Scientist: The target is the gamma subunit of a bacterial 2-oxoglutarate ferredoxin oxidoreductase: MEKGVVIAGFGGQGVMLAGEILAEAGKDEGKFVTFLPSYGPEQRGGTANCHVIVSDEEIASPVIDRPEAAIILNLPSLDKYEPMMKENGIMILNKTLIPREVKRSDVRVLQIDAHDVARKLGSERVVNMILLGAYVEVEKPVSLESIKEALKKYLTGRKAELLEINIRAVEEGSKIAREFLGG

The starting design is a 64-residue minibinder: GEQREELFKYFLEQMEEVFEYYADALIEALENGASDEEIYEIFEDFIEDMIVLIRFMIRYLAQQ

This is the structural model for those sequences.
Amino acid sequence: MEKGVVIAGFGGQGVMLAGEILAEAGKDEGKFVTFLPSYGPEQRGGTANCHVIVSDEEIASPVIDRPEAAIILNLPSLDKYEPMMKENGIMILNKTLIPREVKRSDVRVLQIDAHDVARKLGSERVVNMILLGAYVEVEKPVSLESIKEALKKYLTGRKAELLEINIRAVEEGSKIAREFLGG
Amino acid sequence: GEQREELFKYFLEQMEEVFEYYADALIEALENGASDEEIYEIFEDFIEDMIVLIRFMIRYLAQQ
């Protein structure tokens, strides 16, 4: 098994934390993992992104050229990554900030009104975890339990009060993805 | 070696991009009359993203 995902959005949307949590969960399961964070201005085709690969075998490169999966948090990231997607790949979109449809007919698309979901959970700062939970359910690179254990490691001290809502966010994202997949 | 030098260059480039992004975000927020809470959130986001980059580099150095 080798599962790669590109996570992309604006700074402040928790793109990097989502990638770190996924990578930590993979490491905790004894898998090979790469995590490559990147920033750049919008004009160069991205603002914040990371490439995360989780594999049962050694990974040759941390760079993902043709993503099999993408978690897309804003319109500029959709514009950049849609043409780069592998055929039959999965795109998980933050529908709230992406006011157009995916143009490719050869990819799978899960659109989530993630800001509405986050508001109902009690914080708009967990959109990233909702989308991560959905990705984990669709592609299963790691167990959802490993994601929750990774969150416990990262949300400590001053951030410990945020742990419960982030756990609920990944659970809700997983539930939405199960409904998308038919149950 | 060359691989380590390229990693340091990449790390420094990413730090510069993070700084520029949040500097621009802060300037725009101030020009738009942002509240103290909105400004605090920009600083928190900046610190969080910088910590990610620092952890990234520390992990590679720890493997030397």

How does it sit?

Colleague: Every structure and binding outcome here is a prediction from modeled complexes, not a measurement. The binder's first helix runs along the target's L36 to Y39 strand and the loops holding G11 and R44. Its second covers target M16, E20 and F35, and forms salt bridges with E20, R125 and R158.

Scientist: Take E17→L + R55→A + R59→L. Binder E17 pairs with target R44, while R55 and R59 pair with target E20 and touch Y154. Is the candidate weaker or stronger?

Colleague: Much weaker, by prediction, with no reliable placement on the target. Losing those salt bridges is a likely cause, though the swaps can't be judged separately.

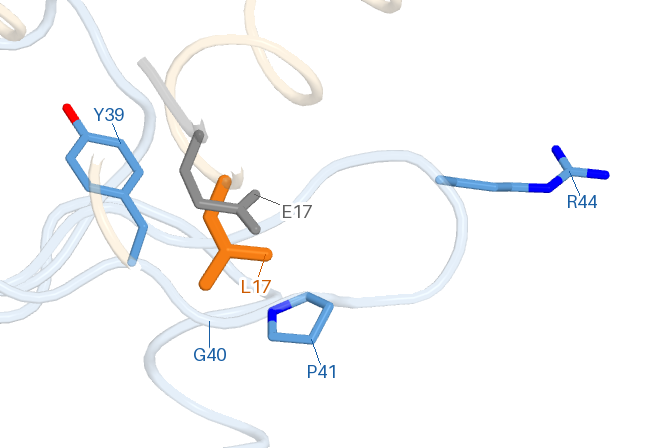
E17→L near target Y39, G40 and R44, with the old side chain gray, the new one orange and target residues blue. Only one of the repeated predictions is pictured each time, with dashes for its possible hydrogen bonds; the description keeps to bonds found in a majority of the models.

Scientist: Binder Y21 rests on target G11 and hydrogen-bonds to its backbone. Is Y21→V a downgrade?

Colleague: Yes, a predicted downgrade. V21 keeps no steady contact. Glycine leaves its backbone accessible, and valine probably falls short of it, besides having no hydroxyl to offer.

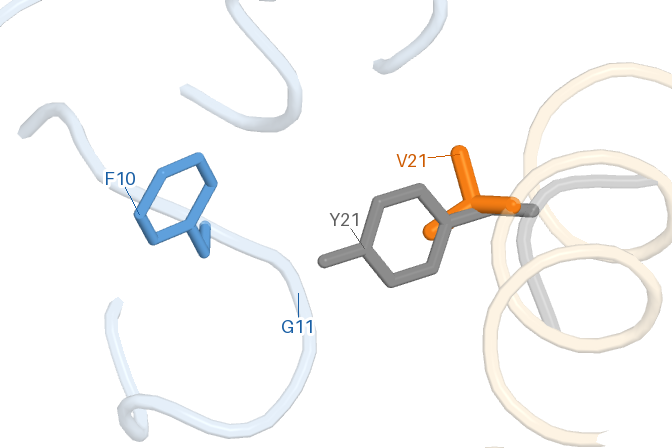
Y21→V beside target F10 and G11.

Scientist: Does V18→D + D49→W + R59→V hurt binding? Binder V18 and D49 both touch target Y39, D49 with a hydrogen bond, and R59 pairs with target E20.

Colleague: Yes, it is predicted to hurt badly, and no dependable complex emerges. Putting charge and bulk around Y39 may be responsible, as may the lost salt bridge.

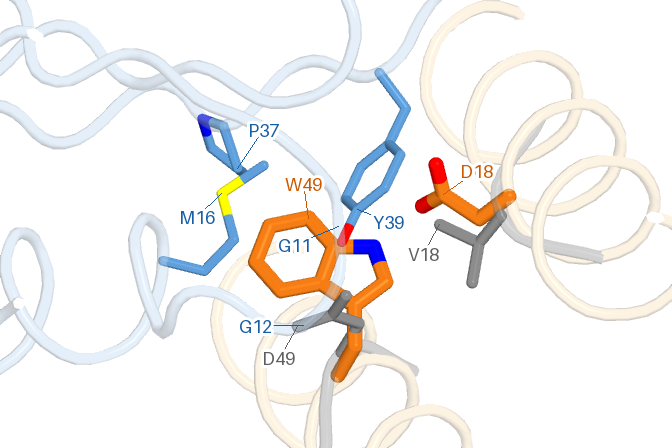
D49→W and V18→D near target M16, P37 and Y39, with the variant laid onto the earlier design's pose.

Scientist: Binder V52 sits against target M16, E20 and F35. Does V52→I compromise recognition?

Colleague: No, predicted recognition improves, making this the best design so far. I52 keeps those neighbors and also reaches target L17, as does binder E48. The extra carbon probably fills this largely hydrophobic patch better, although contacts elsewhere with target G11 and Y154 slip.

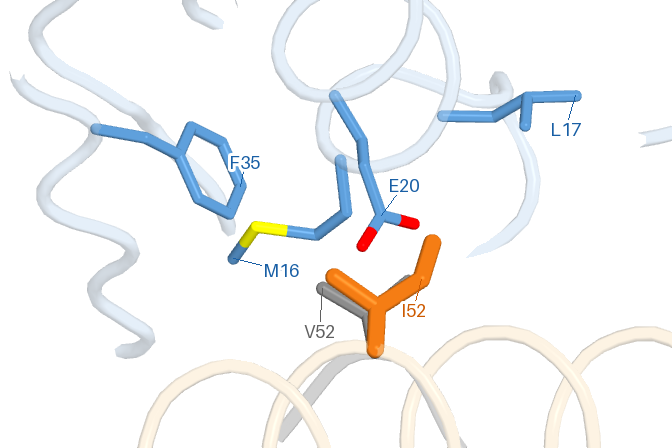
V52→I among target M16, L17, E20 and F35.

Scientist: Should Y10→H go into affinity maturation? Binder Y10 lies against target L36 and hydrogen-bonds to the P37 backbone.

Colleague: No, it is expected to undermine binding. H10 has no lasting contact. The smaller, more polar ring presumably can't both cover the leucine and reach the backbone.

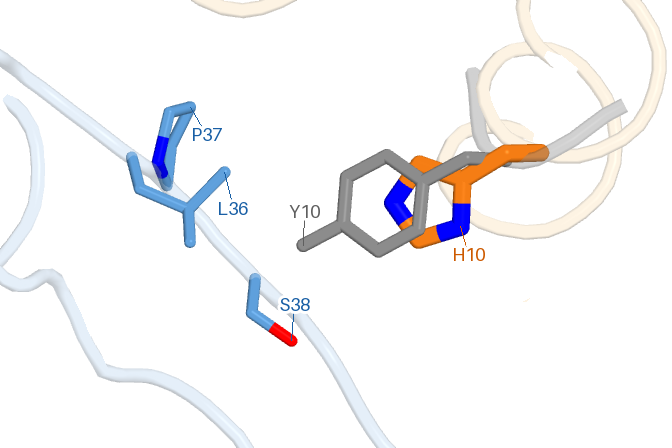
Y10→H beside target L36, P37 and S38.

Scientist: Does Y10→M + E17→Y + V18→L favor or disfavor binding? Besides Y10, it replaces binder E17 and V18, both against target Y39.

Colleague: The prediction strongly disfavors it, yielding no trustworthy pose. Methionine can't make Y10's side-chain hydrogen bond, and the larger residues might crowd Y39, but the blame can't be divided.

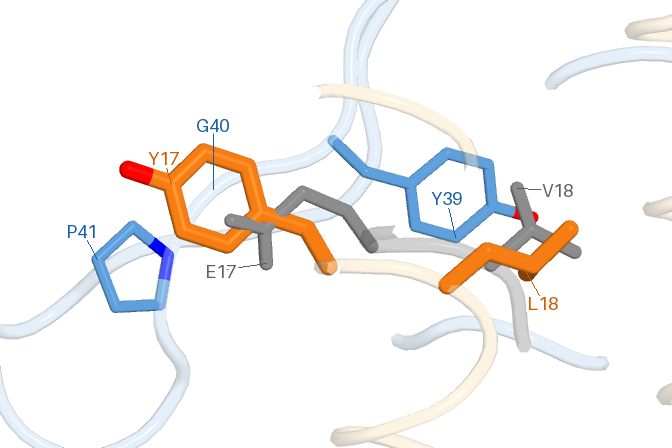
E17→Y and V18→L near target Y39, G40 and P41.

Scientist: Binder V18 leans on target Y39. Weaker or stronger with V18→M?

Colleague: Neither, as modeled, so it isn't adopted. M18 still meets Y39 and binder Y22 joins it, while contacts with target L17 and Y154 are lost. Either nonpolar side chain seems to suit the ring.

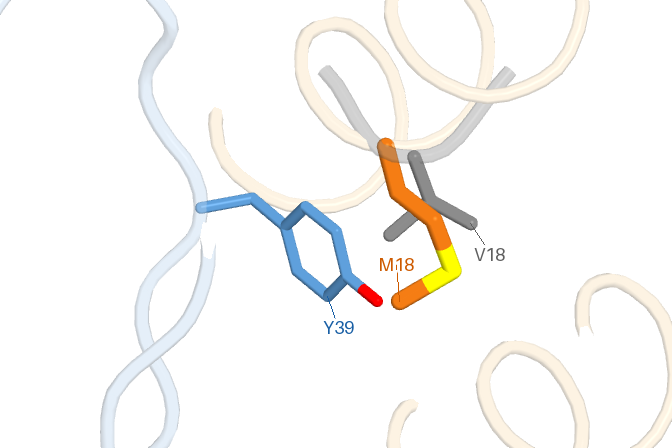
V18→M against target Y39.

Scientist: Binder Y60 only grazes target T34 and F35. Would Y60→L be a step down?

Colleague: No, the prediction is essentially a lateral move, and Y60 stays. L60 makes no steady contact, which suggests the tyrosine contributes little in this design.

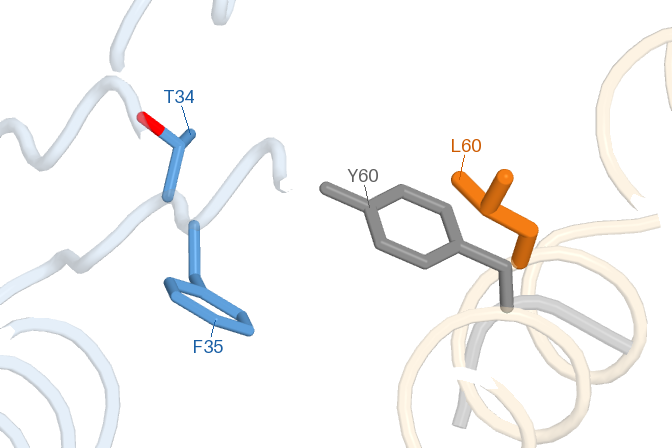
Y60→L near target T34 and F35.

Scientist: Does Y21→I + E44→D + L53→F hurt? Binder Y21 now touches target G11, Y39 and T47, E44 brushes K159, and L53 rests on P37.

Colleague: Yes, computed binding drops. F53 spreads over target M16 and P37 to Y39, and D44 skims R158, but I21 retains only Y39. Losing the G11 hydrogen bond is a plausible cause, as with valine there.

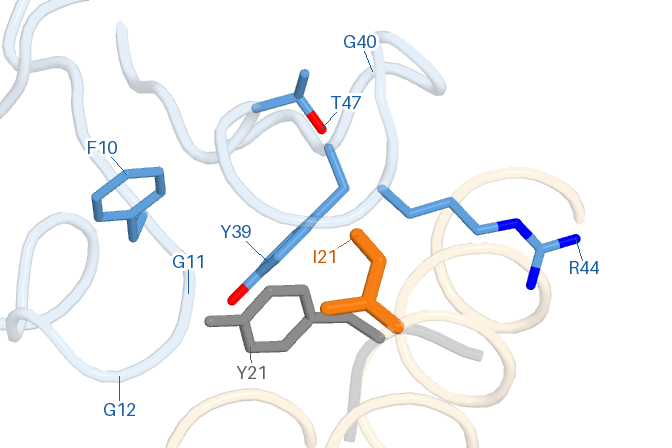
Y21→I near target G11, Y39 and T47.

Scientist: Does E16→G + V18→M + F56→W compromise recognition? Binder E16 has no steady contact, V18 meets target Y39, and F56 covers F35, L36 and P37.

Colleague: No, modeled recognition improves, and this becomes the best design so far. W56 lies against target A23 and F35 and hydrogen-bonds to E20, which phenylalanine's ring cannot do. Binder E48 also gains a hydrogen bond to target Y154 as R59 loses its own. G16 stays out of contact, and M18, still on Y39, was neutral alone. The tryptophan is thus a plausible contributor, though it isn't isolated.

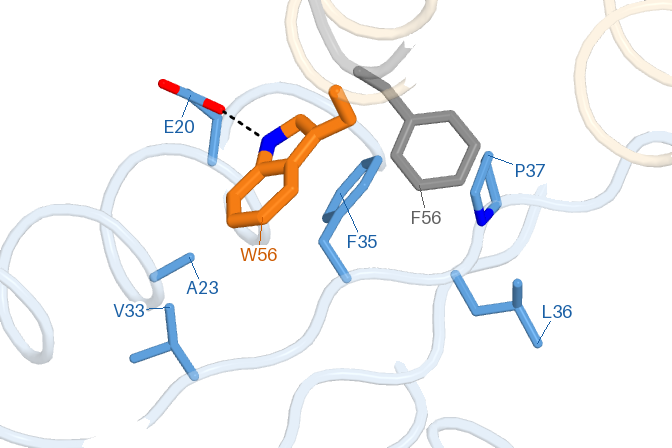
F56→W near target E20, A23, F35 and P37.

Scientist: Is F11→T + M18→E + R59→D one for affinity maturation? Binder F11 touches target P37, M18 touches Y39, and R59 now pairs with E24, close to the like-charged K27.

Colleague: No, it is predicted to undermine binding severely. T11 loses the proline, E18 brings charge against Y39, and D59 gives up the salt bridge while hardly reaching K27. Any of these could contribute.

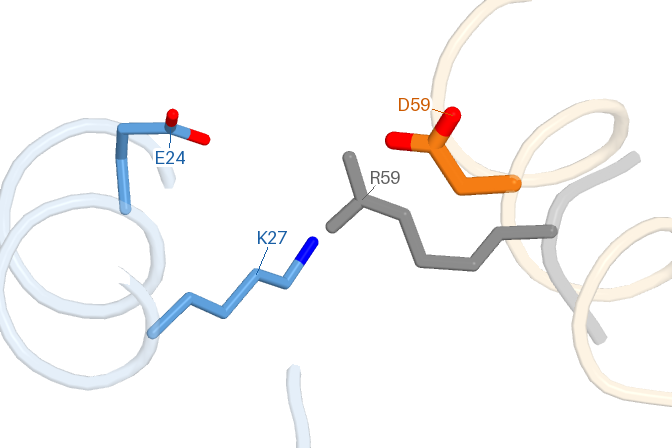
R59→D near target E24 and K27.

Scientist: How does F11→L + Y22→W + D49→Y bear on binding? Binder F11 meets target P37, Y22 hydrogen-bonds to the G12 backbone, and D49 touches M16 and hydrogen-bonds to Y39.

Colleague: It strongly disfavors binding in the model, and the binder shifts. L11 moves to target L36, W22 bonds to Y39, and Y49 reaches E20, F35 and P37. The backbone hydrogen bonds to G12 and P37 disappear, so the new contacts probably come at the expense of the original fit.

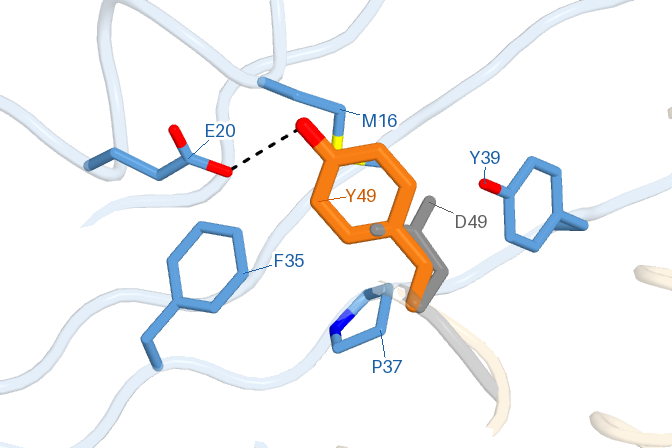
D49→Y among target M16, E20, F35, P37 and Y39, with the old binder laid onto the new pose.

Scientist: Weaker or stronger with Y10→I + Q14→Y + W56→V? Binder Y10 and Q14 hydrogen-bond to the target backbone at P37 and Y39, and W56 bonds to E20.

Colleague: Far weaker, the prediction says. I10 loses contact, Y14 lies on target L36 and P37, and V56 keeps only F35. Each old hydrogen bond is gone, and nonpolar contact apparently doesn't compensate.

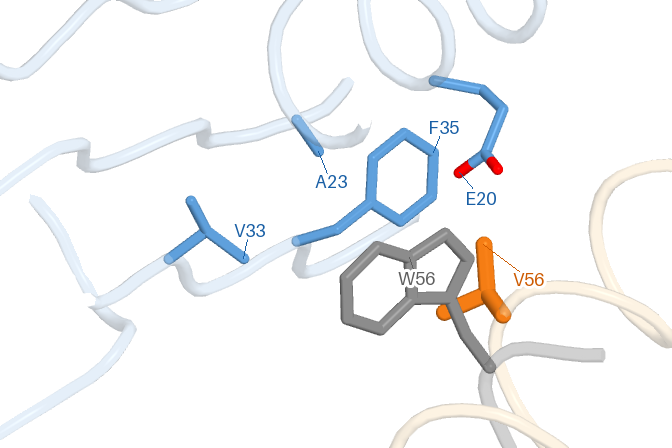
W56→V near target E20, A23 and F35.

Scientist: Binder F11 rests on target P37. Should F11→K count as a downgrade?

Colleague: Yes, in predicted binding. K11 hydrogen-bonds to the P37 backbone and S38, but binder Y10 loses its hold on L36 and P37. An aromatic ring suits proline, and lysine may also displace its neighbor, so an added hydrogen bond needn't be a net gain.

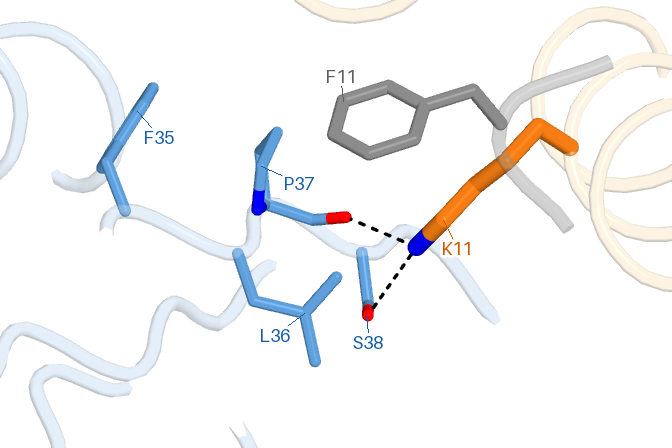
F11→K beside target L36, P37 and S38.

Scientist: Does M18→V + Y22→D + D49→Y harm binding? All these binder residues touch target Y39, and Y22 also meets G11 and G12.

Colleague: Yes, the predicted harm is large, with no credible pose. Valine and methionine performed alike at 18 earlier, so suspicion falls on losing Y22's reach or enlarging D49.

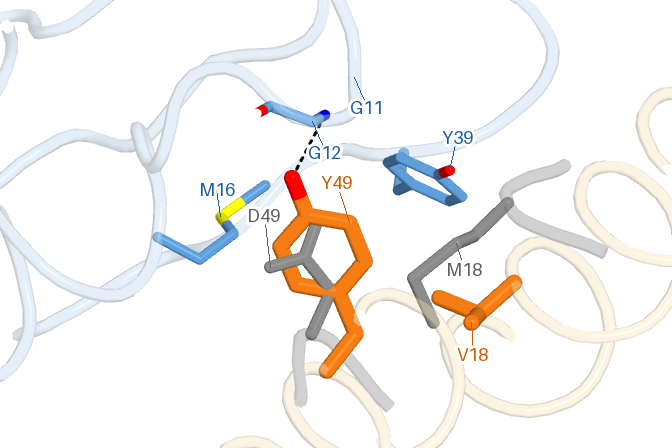
D49→Y and M18→V near target G11, G12, M16 and Y39.

Scientist: Does E48→R + I52→A + Y60→E compromise recognition? Binder E48 bonds to target Y154 and K159, I52 fills the patch by M16, and Y60 now hydrogen-bonds to the F35 backbone.

Colleague: Yes, modeled recognition suffers greatly. R48 sits near target R125, positive against positive, A52 retains only M16, and E60 just skims F35. Repulsion and an underfilled patch are both reasonable explanations.

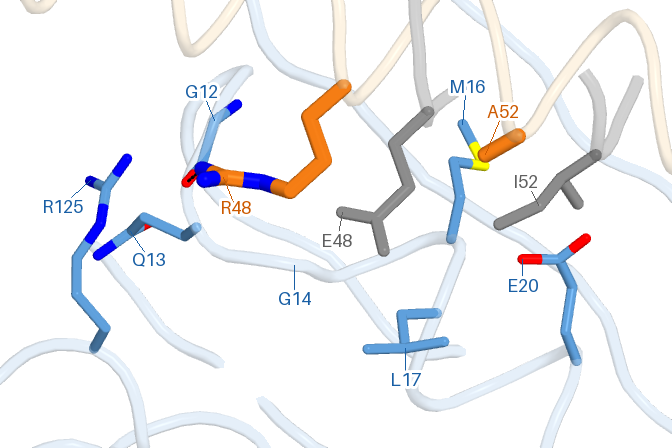
I52→A and E48→R near target M16, L17, E20 and R125.

Scientist: Should L7→I + A25→Q + E41→F go into affinity maturation? Binder L7 brushes target L36 and P62, while A25 and E41 have no steady contact.

Colleague: Yes, it is expected to boost binding and becomes the best design so far. I7 and Q25 make no lasting contact, but F41 lies against target R125, possibly a cation–π interaction. Binder Y21 also gains target T47, and Y22 a hydrogen bond to Y39. No single swap can be credited.

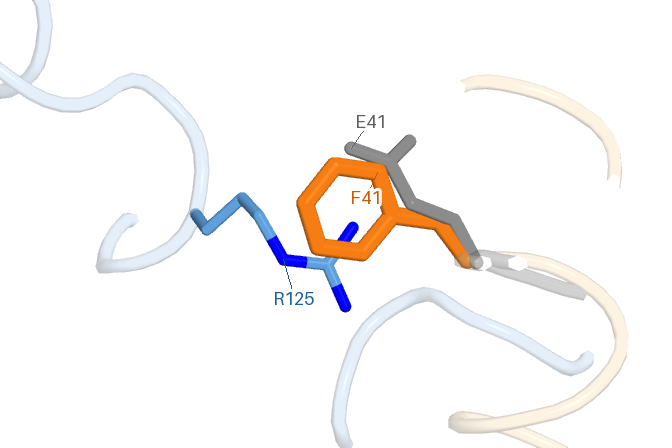
E41→F beside target R125.

Scientist: Where does that leave the design?

Colleague: That candidate is the overall best, carrying L7→I + E16→G + V18→M + A25→Q + E41→F + V52→I + F56→W. It has a confidently modeled interface and is predicted to bind far better than the start: GEQREEIFKYFLEQMGEMFEYYADQLIEALENGASDEEIYFIFEDFIEDMIILIRWMIRYLAQQ

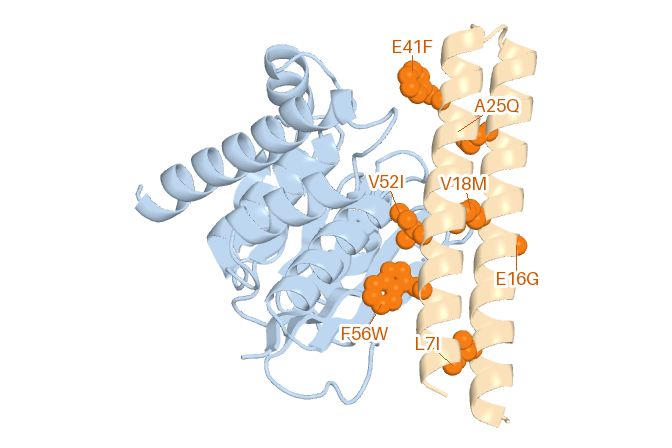
The whole final complex, with the target pale blue, the binder pale orange and side chains that differ from the start as orange spheres.

Scientist: What does this target want from a binder?

Colleague: On the first helix, the predictions favor tyrosines at 10 and 21 to reach the target backbone at P37 and G11, and phenylalanine at 11 against P37. On the second, they favor isoleucine at 52 to fill the patch of target M16, L17 and F35. Single swaps support each of these, and show that 18 accepts valine or methionine.

The other preferences are less certain, since they rest on combined swaps. They include binder Q14, Y22 and the small D49 hydrogen-bonding around target Y39, W56 between target F35 and E20, and F41 against target R125. Charges should be complementary, with binder E17, D45 and E48 facing target R44, R125 and K159, and binder R55 and R59 facing target E20 and E24.

The predictions argue against shortening the contacting aromatics, shrinking 52, putting charge at 11 or 18, adding bulk at 49, and removing or reversing the paired charges.